Antibody Fv substitutions against a Bacillus HTH arsR-type protein

The target is an HTH arsR-type domain-containing protein from Bacillus.

Target sequence: MTNVFYMELNDLNHELERSAEILRVLAHPVRLQIVHQLVRKQTLNVTELQQILTLPQSTVSQHLHKMRNHKVLSHERKGTEVFYRVDDKQVKQALYVLMG

Starting Fv, numbered sequentially along each chain: VH: EVQLVQSGAEVKKPGESLKISCKGSGYSITEYSTGWVRQMPGEGLEWLGIILPVFSLTKYSPSFQGQVTISVDKSINTAYLHWSSLKASDTAMYFCARDLESFFTEGGGGDYFDPWGQGTLVTVSS VL: EIQMTQSPSTLSASVGDRVTITCRASQSVREYLAWYQQKPGKAPKLLIYKASTLQSGVPSRFSASGSGTEFTLTISGLQPDDFATYYCQQYFLAIIAFGQGTKVEIK

Modelled complex:
């Protein structure tokens, strides 16, 4: 009984931890804009995001690093450039709720 | 029916400020970006800027940086264009326009416009 | 900043003609290009978005193609109602830019 109850609490805690992680990563205006632009234009590299957001490369790179490290973004190399995208359905749903 | 209705024509003197309103109906201004475009007599279209529906984030044309301010009053579904100090060369028709795509549309790109307001003619003369 | 260049600046044509208007971007805008029609004293009207998608209610005699830096708008079977100025517009980057316009005059 105790082990089954503890296992259910552990599963809930894992789901809550991932959900909280997504919310923390999205809790920044620049990161919300990055995710939104990637959803609108599907894939973008750092240079394109700099131009779209009118921000310094170091600022955009910092945010991209954070979002990638938390698996909010995925990436693909095409030639000499790295393109980012949002594939996680939970991330897209969170964006819709927060910005809808 | 989705519509944008702008405030009426204005006659101004150089150095005066300008405030044009753009009231949306048939949609919520919290779901779509609003852009502003001007057209000097006999000239082409010039993009002034755009305001996003969330966080009131604005982007301005470099040509008009520091001259124009775009804002939204969500409670009355209205966007505004503020021009701080007019010159005679600012005589133009001013349009607001709604982004065709809601802010959350995937793959559409956003920032292209339908519908447009009817235009506000601003004449700046001494 | 992306420069959008249209050609020709003015075009004279007869009813029934096939006309083609070209828009060139100074750097790639991928497929993020729109076309507008504007008649004197009126607001622009959206014709085409995403380079080739016809807006609802626009007659099928209008078509468009292109990607990257080169785009065309074609009117097959020009009608009297098509006398207007046409603008291309890129929306790939943050700084939105319009072409200078192409005035289509009835010969």
């Amino acid at each position: 009984m105790t082990n089954v109850f503890y296992m259910e609490l552990n599963d809930l805690n894992h789901e809550l931890e991932r959900s909280a992680e997504i919310l923390r990563v999205l809790a920044h205006p620049v990161r919300l804009q990055i995710v939104h632009q990637l959803v609108r234009k599907q894939t973008l590299n750092v240079t394109e995001l700099q131009q779209i957001l009118t921000l310094p490369q170091s600022t955009v790179s910092q945010h991209l690093h954070k979002m990638r490290n938390h698996k909010v973004l995925s990436h693909e190399r095409k030639g000499t450039e790295v393109f980012y995208r949002v594939d996680d359905k939970q991330v897209k749903q969170a964006l819709y709720v927060l910005m809808g | 029916e989705v519509q944008l209705v702008q405030s009426g024509a204005e006659v101004k003197k150089p150095g005066e400020s300008l405030k044009i309103s753009c009231k949306g109906s048939g949609y919520s201004i919290t779901e779509y970006s609003t852009g502003w475009v001007r057209q000097m007599p006999g000239e082409g279209l010039e993009w002034l800027g755009i305001i996003l529906p969330v966080f009131s984030l604005t982007k301005y044309s470099p040509s008009f940086q520091g001259q124009v301010t775009i804002s939204v009053d969500k409670s009355i579904n209205t966007a505004y264009l503020h021009w701080s100090s007019l010159k005679a060369s600012d005589t133009a028709m001013y349009f607001c326009a709604r982004d065709l795509e809601s802010f959350f549309t995937e793959g559409g790109g956003g920032d292209y416009f339908d519908p447009w307001g009817q235009g506000t003619l601003v004449t700046v003369s001494s | 900043e992306i420069q959008m260049t249209q050609s020709p600046s003015t075009l004279s044509a007869s009813v029934g003609d096939r006309v083609t208007i070209t828009c060139r971007a100074s750097q790639s805008v991928r497929e993020y290009l729109a076309w507008y029609q504007q008649k004197p004293g009126k607001a622009p009207k959206l014709l085409i978005y995403k380079a080739s998608t016809l807006q609802s209610g626009v007659p099928s005699r209008f078509s468009a193609s292109g990607s990257g830096t080169e785009f065309t708008l074609t009117i097959s079977g020009l009608q009297p109602d098509d006398f207007a100025t046409y603008y291309c517009q890129q929306y790939f980057l943050a700084i939105i830019a319009f072409g200078q316009g192409t005035k289509v005059e009835i010969k």

All structures here are predicted, and each effect on binding is a computed judgment of the modelled interface rather than a measurement.

The first candidate, heavy-chain p.Glu31Arg, is superior to the starting design by the score. Neither the glutamate nor the arginine holds a steady target contact from this CDR-H1 position, although heavy-chain Phe55 now rests against target Met99. The charge reversal may help indirectly, but the contacts do not show how. This candidate becomes the parent.

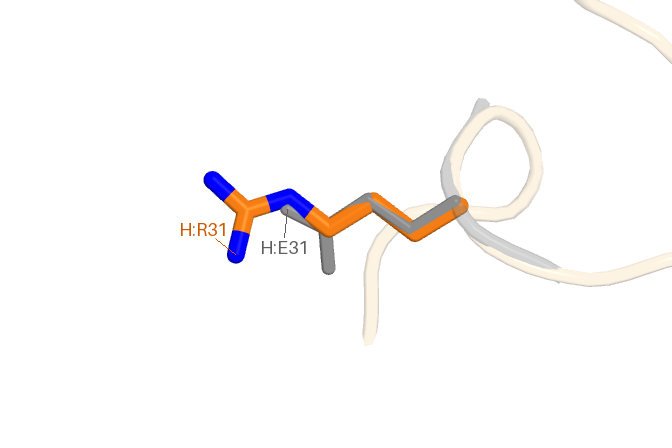
Heavy-chain p.Glu31Arg, with the old side chain gray and the new one orange; target residues, blue in the close-ups, are too distant to be drawn here. Each close-up shows one of several predicted models, with close polar atoms joined by dashes; the discussion ignores those that don't recur across predictions.

Heavy-chain p.Glu106Pro is expected to be a much weaker binder than the parent. In CDR-H3, Glu106 lies against target Val39 and Lys92, forms a salt bridge with Lys92 and hydrogen-bonds to Tyr96. The proline version cannot be placed reliably on the target. Proline removes the charge and constrains the backbone, and either could be responsible.

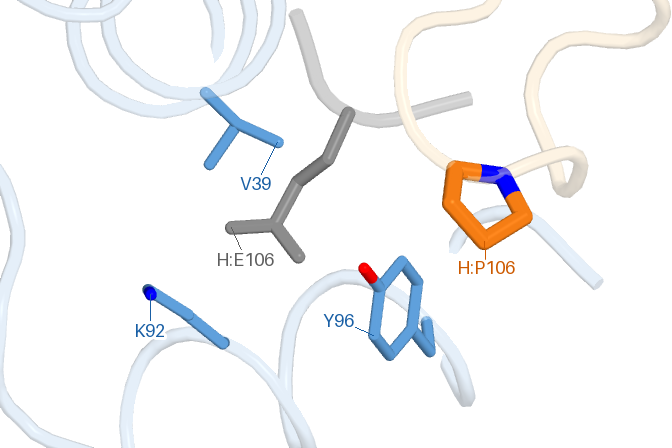
Heavy-chain p.Glu106Pro laid onto the parent's pose, with target Val39, Lys92 and Tyr96.

With heavy-chain p.Leu57Arg, the candidate is inferior by the score. Leu57 in CDR-H2 leans on target Gln33, whereas the arginine leaves the binding arrangement uncertain. A long, charged side chain may be hard to accommodate where the leucine sits.

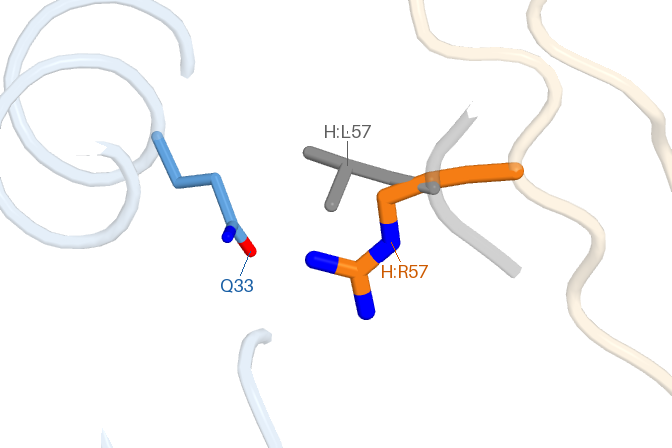
Heavy-chain p.Leu57Arg beside target Gln33.

Heavy-chain p.Gly110Asn scores far below the parent. Gly110 only grazes target Arg40, and the asparagine variant yields no dependable complex. Gly110 ends a run of CDR-H3 glycines whose backbone hydrogen-bonds to the target, so its value may lie in the shape it allows the loop to take.

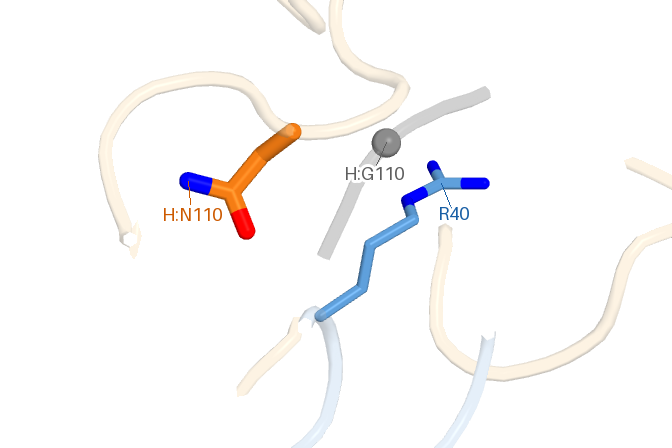
Heavy-chain p.Gly110Asn beside target Arg40.

A much weaker binder is predicted for heavy-chain p.Gly110Leu. The glycine's light contact with target Arg40 gives way to an unresolved binding mode. A hydrophobic side chain fails as the polar one does, which suggests a problem of space or backbone geometry.

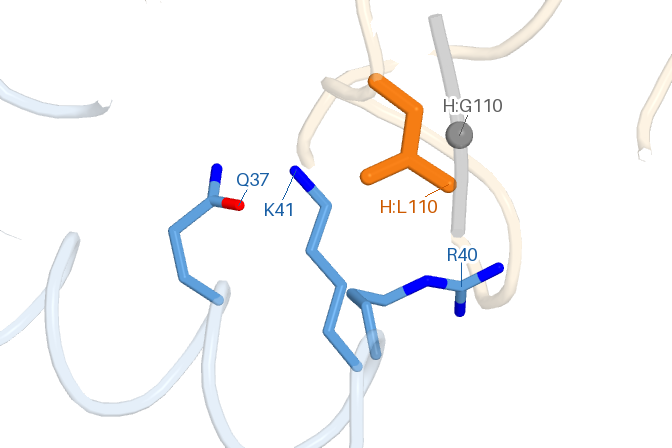
Heavy-chain p.Gly110Leu with target Gln37, Arg40 and Lys41.

Heavy-chain p.Gly110Pro is markedly inferior by the score, and the model cannot settle on how it sits against the target. Proline permits the fewest backbone conformations and glycine the most, so the turn beside target Arg40 probably cannot keep its shape.

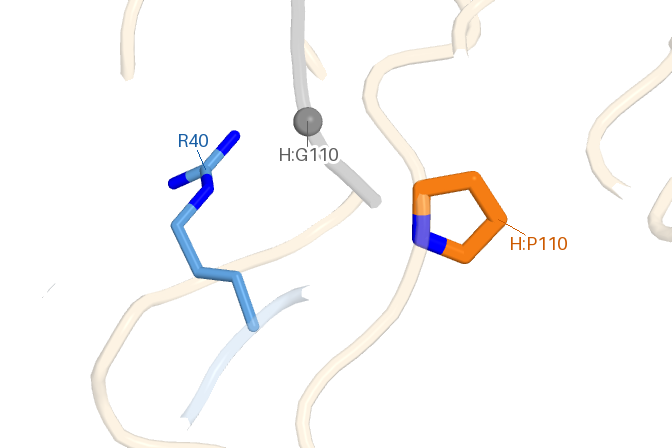
Heavy-chain p.Gly110Pro near target Arg40.

The heavy-chain p.Gly110Glu candidate is expected to bind far more weakly. A carboxylate could in principle pair with target Arg40, which the glycine merely brushes, but no trustworthy arrangement emerges. Complementary charge apparently does not make up for losing the glycine.

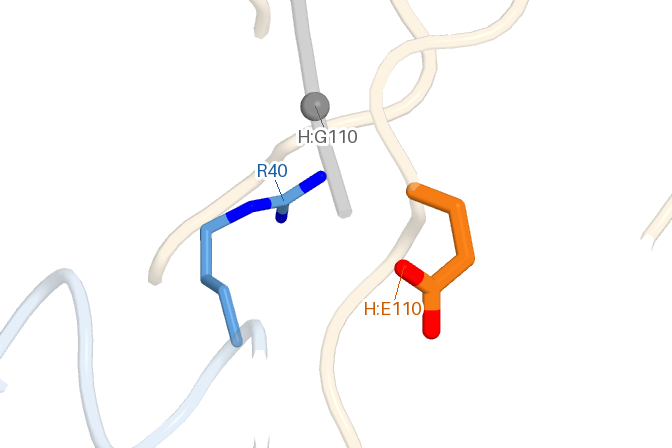
Heavy-chain p.Gly110Glu next to target Arg40.

Heavy-chain p.Asp99Asn + p.Phe104Pro + p.Gly108Ile is greatly inferior by the score. In the parent, Asp99 forms a salt bridge with target Arg40, Phe104 covers Tyr96, Met99 and Gly100, and Gly108 bonds backbone to backbone with Arg40. The candidate has no reliably modelled interface. It loses a charge, stiffens CDR-H3 and adds bulk to the glycine run all at once, so no single substitution can be blamed.

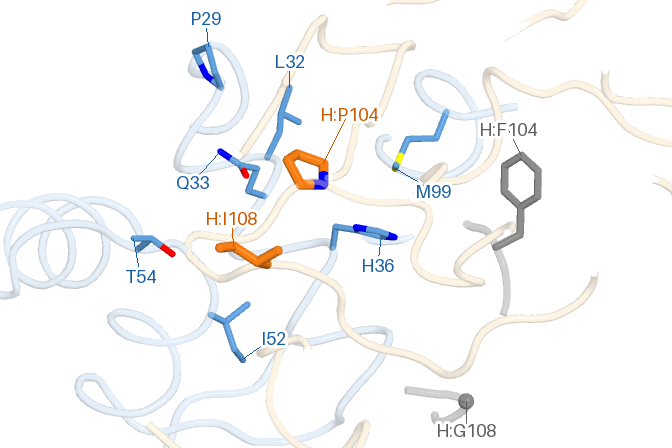
Heavy-chain p.Phe104Pro and p.Gly108Ile laid onto the parent's pose, with target Pro29, Leu32, Gln33, His36, Ile52, Thr54 and Met99.

Heavy-chain p.Leu100Lys + p.Ser102Gly + p.Phe104Val is expected to be a stronger binder. Position 100 has no lasting target contact as either residue, and position 102 stays at the fringe of target Arg40. Val104 keeps the phenylalanine's contacts with target Tyr96, Met99 and Gly100 and also reaches Leu95. Elsewhere, heavy-chain Leu57 leaves target Gln33, and heavy-chain Glu106 loses its hydrogen bond to Tyr96. A compact hydrophobe may nestle better against this end of the target's helix, but the credit cannot be divided. All three substitutions pass into the new parent.

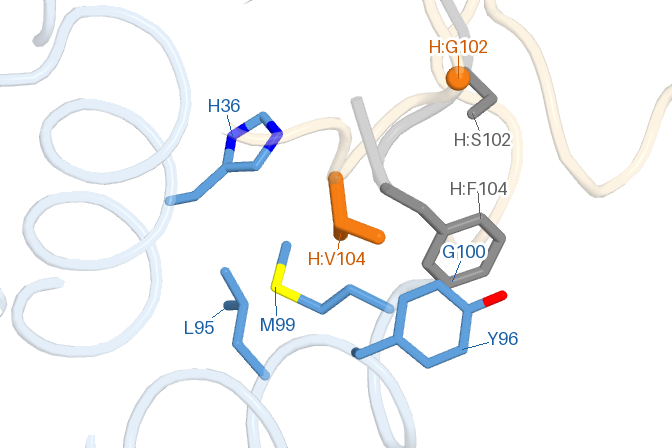
Heavy-chain p.Phe104Val and p.Ser102Gly with target His36, Leu95, Tyr96, Met99 and Gly100.

On this parent, heavy-chain p.Gly110Glu is again far inferior by the score. The glutamate only skims target Arg40 and Lys41, forming no salt bridge. New contacts appear with target Gln33, Thr54 and Lys41, but heavy-chain Phe103 loses its backbone hydrogen bond to His36, and heavy-chain Val104 lets go of Leu95 and Met99. The added side chain seems to shift CDR-H3 away from its hydrophobic seat.

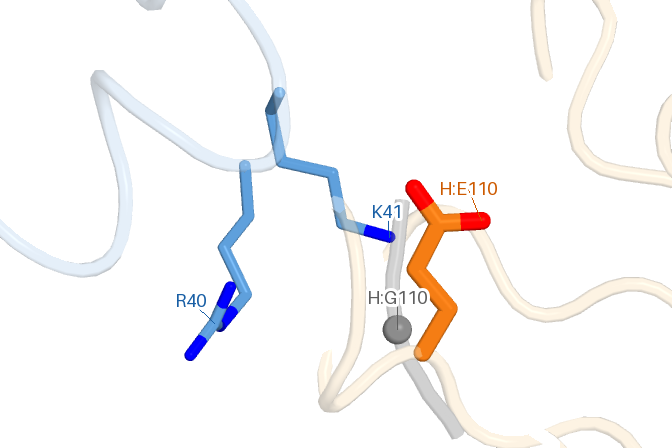
Heavy-chain p.Gly110Glu with target Arg40 and Lys41.

For light-chain p.Tyr91Thr, the prediction is a much weaker binder. Tyr91 in CDR-L3 hardly meets target Lys41, while the threonine makes a backbone hydrogen bond to it. Further contacts form with target Arg40, Glu48 and Thr54, yet light-chain Phe92 no longer lies against Lys41. The tyrosine ring may support the surrounding loops in a way that the new contacts cannot replace.

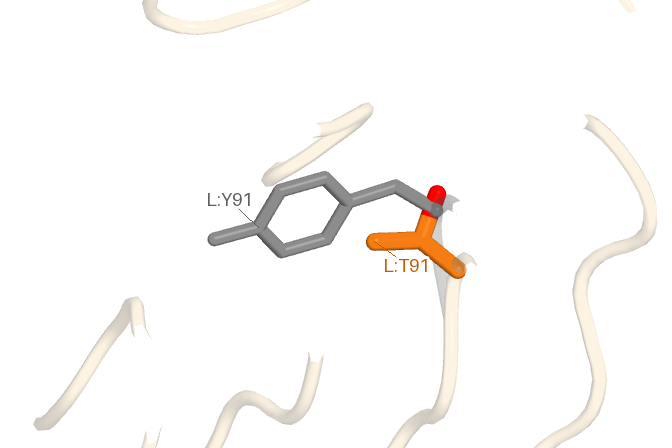
Light-chain p.Tyr91Thr, with no target residue near enough to be drawn.

Heavy-chain p.Gly102Gln + p.Phe103Tyr + light-chain p.Leu93Thr falls far below the parent by the score. Gln102 gives up the glycine's marginal contact with target Arg40. Tyr103 retains the packing against His36 and Met99 and the backbone hydrogen bond to His36, but loses the one to Arg40. Light-chain Thr93 actually sits closer to target Gln51 and Ile52 than the leucine does. A looser hold on Arg40 is a plausible cause, though no substitution is isolated.

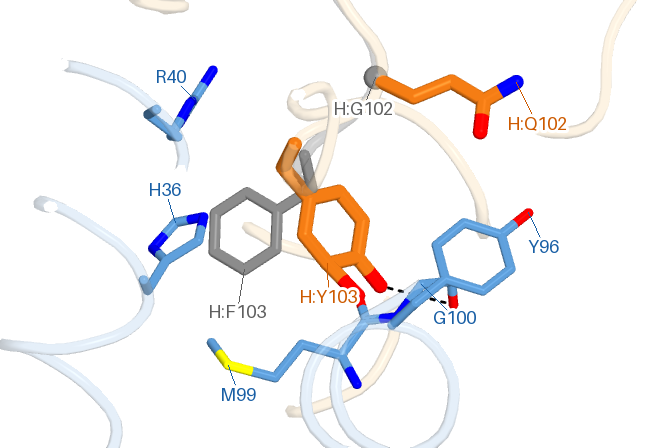
Heavy-chain p.Phe103Tyr and p.Gly102Gln with target His36, Arg40, Tyr96, Met99 and Gly100.

Heavy-chain p.Asp99Thr is superior by the score and is carried forward as the parent. The aspartate's salt bridge with target Arg40 disappears, and the threonine makes no persistent target contact, so the contacts do not explain the gain. Heavy-chain Asp111 still pairs with Arg40, which may make a second acid at the base of CDR-H3 unnecessary.

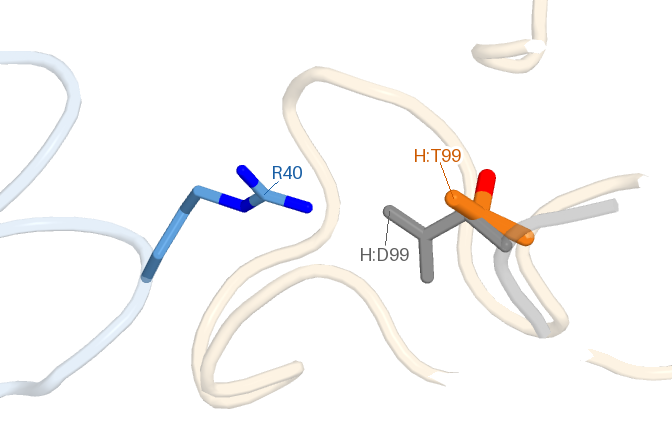
Heavy-chain p.Asp99Thr near target Arg40.

Heavy-chain p.Gly110Gln is expected to be a far weaker binder. In this parent, Gly110 hydrogen-bonds through its backbone to target Arg40. The glutamine bonds to the Arg40 backbone and to Lys41, and other hydrogen bonds form around it. However, heavy-chain Phe103 loses its backbone bond to target His36, and heavy-chain Val104 comes off Met99 and Gly100. As with glutamate, a side chain here appears to unseat another part of the loop.

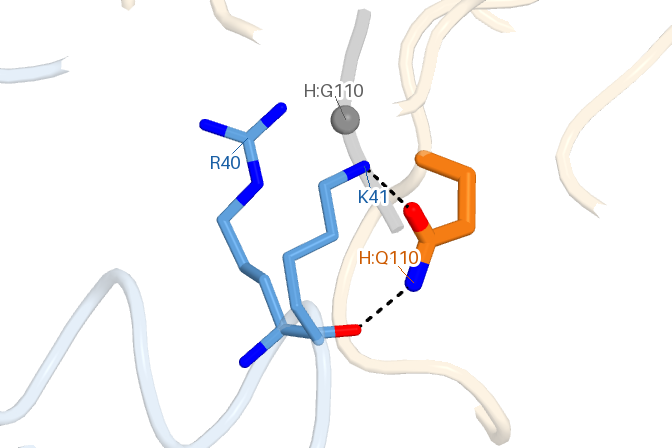
Heavy-chain p.Gly110Gln with target Arg40 and Lys41.

The score rates heavy-chain p.Gly107Ser as greatly inferior. Gly107 makes a main-chain hydrogen bond with the backbone of target Val39, and with serine the complex is no longer predicted with confidence. Such a close backbone approach may leave no room for even a small side chain.

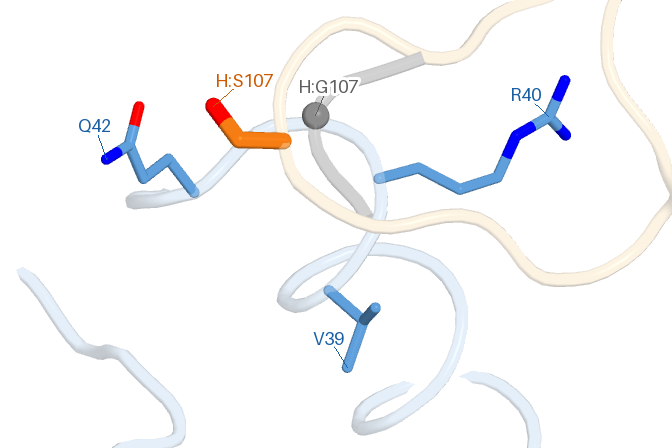
Heavy-chain p.Gly107Ser with target Val39, Arg40 and Gln42.

Light-chain p.Tyr91Ile is predicted to bind much more weakly than the parent. Both residues make only glancing contact with target Lys41, but neighbouring light-chain Phe92 loses its backbone hydrogen bond to that lysine. Isoleucine and threonine, both smaller and branched, each disturb Phe92, which supports a structural role for the tyrosine.

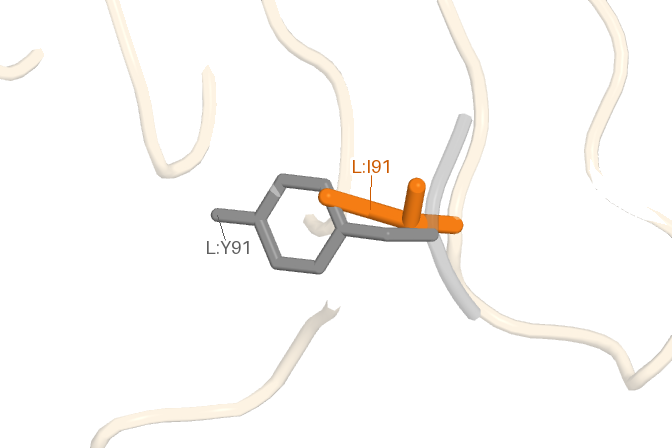
Light-chain p.Tyr91Ile, with the target too distant to be drawn.

Light-chain p.Tyr32Ser is far inferior by the score. Tyr32 in CDR-L1 lies along target Lys41 and hydrogen-bonds to its backbone, while the serine variant finds no convincing placement. Serine keeps a hydroxyl but probably lacks both the reach for that bond and the surface to shelter the lysine.

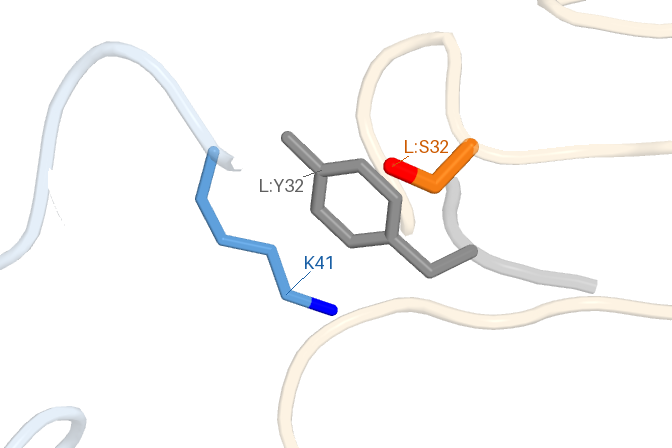
Light-chain p.Tyr32Ser beside target Lys41.

With light-chain p.Ala94Pro, a stronger binder is expected. Ala94 in CDR-L3 has only slight contact with target Ile52, whereas the proline ring sits against it. Heavy-chain Arg31 also gains a hydrogen bond to target Tyr96. Proline plausibly adds nonpolar surface while steadying the loop, and the substitution is kept.

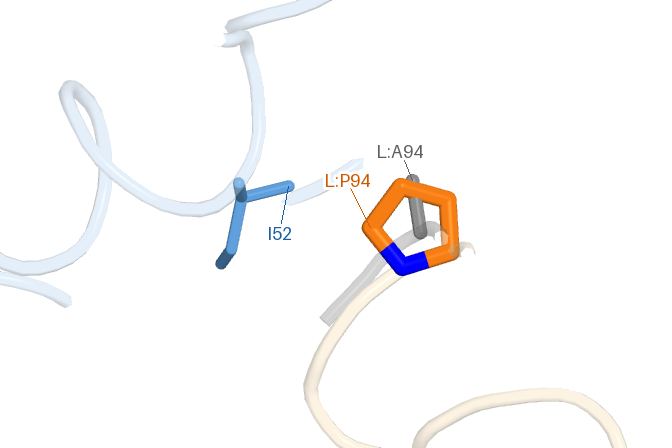
Light-chain p.Ala94Pro with target Ile52.

That candidate is the best overall, far superior to the starting design by the score and with a confidently predicted interface. It carries heavy-chain p.Glu31Arg + p.Asp99Thr + p.Leu100Lys + p.Ser102Gly + p.Phe104Val and light-chain p.Ala94Pro.

Final sequence: VH: EVQLVQSGAEVKKPGESLKISCKGSGYSITRYSTGWVRQMPGEGLEWLGIILPVFSLTKYSPSFQGQVTISVDKSINTAYLHWSSLKASDTAMYFCARTKEGFVTEGGGGDYFDPWGQGTLVTVSS VL: EIQMTQSPSTLSASVGDRVTITCRASQSVREYLAWYQQKPGKAPKLLIYKASTLQSGVPSRFSASGSGTEFTLTISGLQPDDFATYYCQQYFLPIIAFGQGTKVEIK

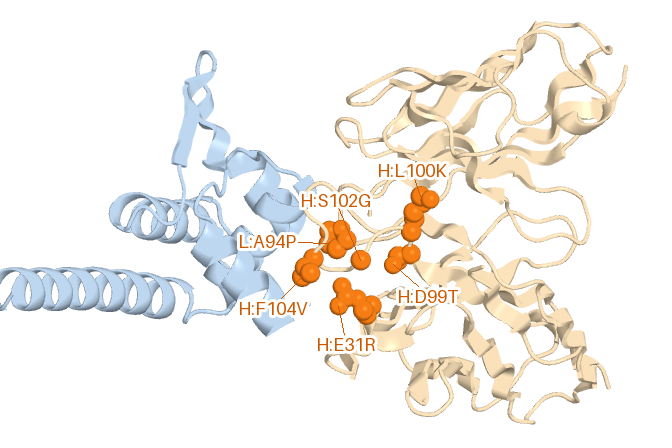
The final complex, with the target pale blue, the binder pale orange and the side chains that differ from the start as orange spheres.

The predictions favor a binder that wraps target Val39, Arg40 and Lys41 in backbone hydrogen bonds from heavy-chain Gly107 to Gly110, with heavy-chain Asp111 supplying an acid for Arg40. On one side, they favor hydrophobic residues at heavy-chain 103 and 104, phenylalanine and valine in the best design, against target His36, Tyr96, Met99 and Gly100. Heavy-chain Glu106 pairs with target Lys92, and heavy-chain Arg31 reaches Tyr96. On the other side, they favor aromatic light-chain Tyr32 and Phe92 around target Lys41, with Tyr91 as likely support and a nonpolar proline at light-chain 94 against target Ile52. Light-chain Arg30 pairs with target Glu48 throughout the comparison of start and finish, though it is never varied.

The predictions disfavor every side chain tried at heavy-chain 107 and 110, proline at heavy-chain 106, arginine at heavy-chain 57, and smaller replacements for light-chain Tyr32 and Tyr91. They tolerate losing the salt bridge from heavy-chain 99 when threonine takes its place, and they give little reward for new hydrogen bonds that come at the expense of the existing packing.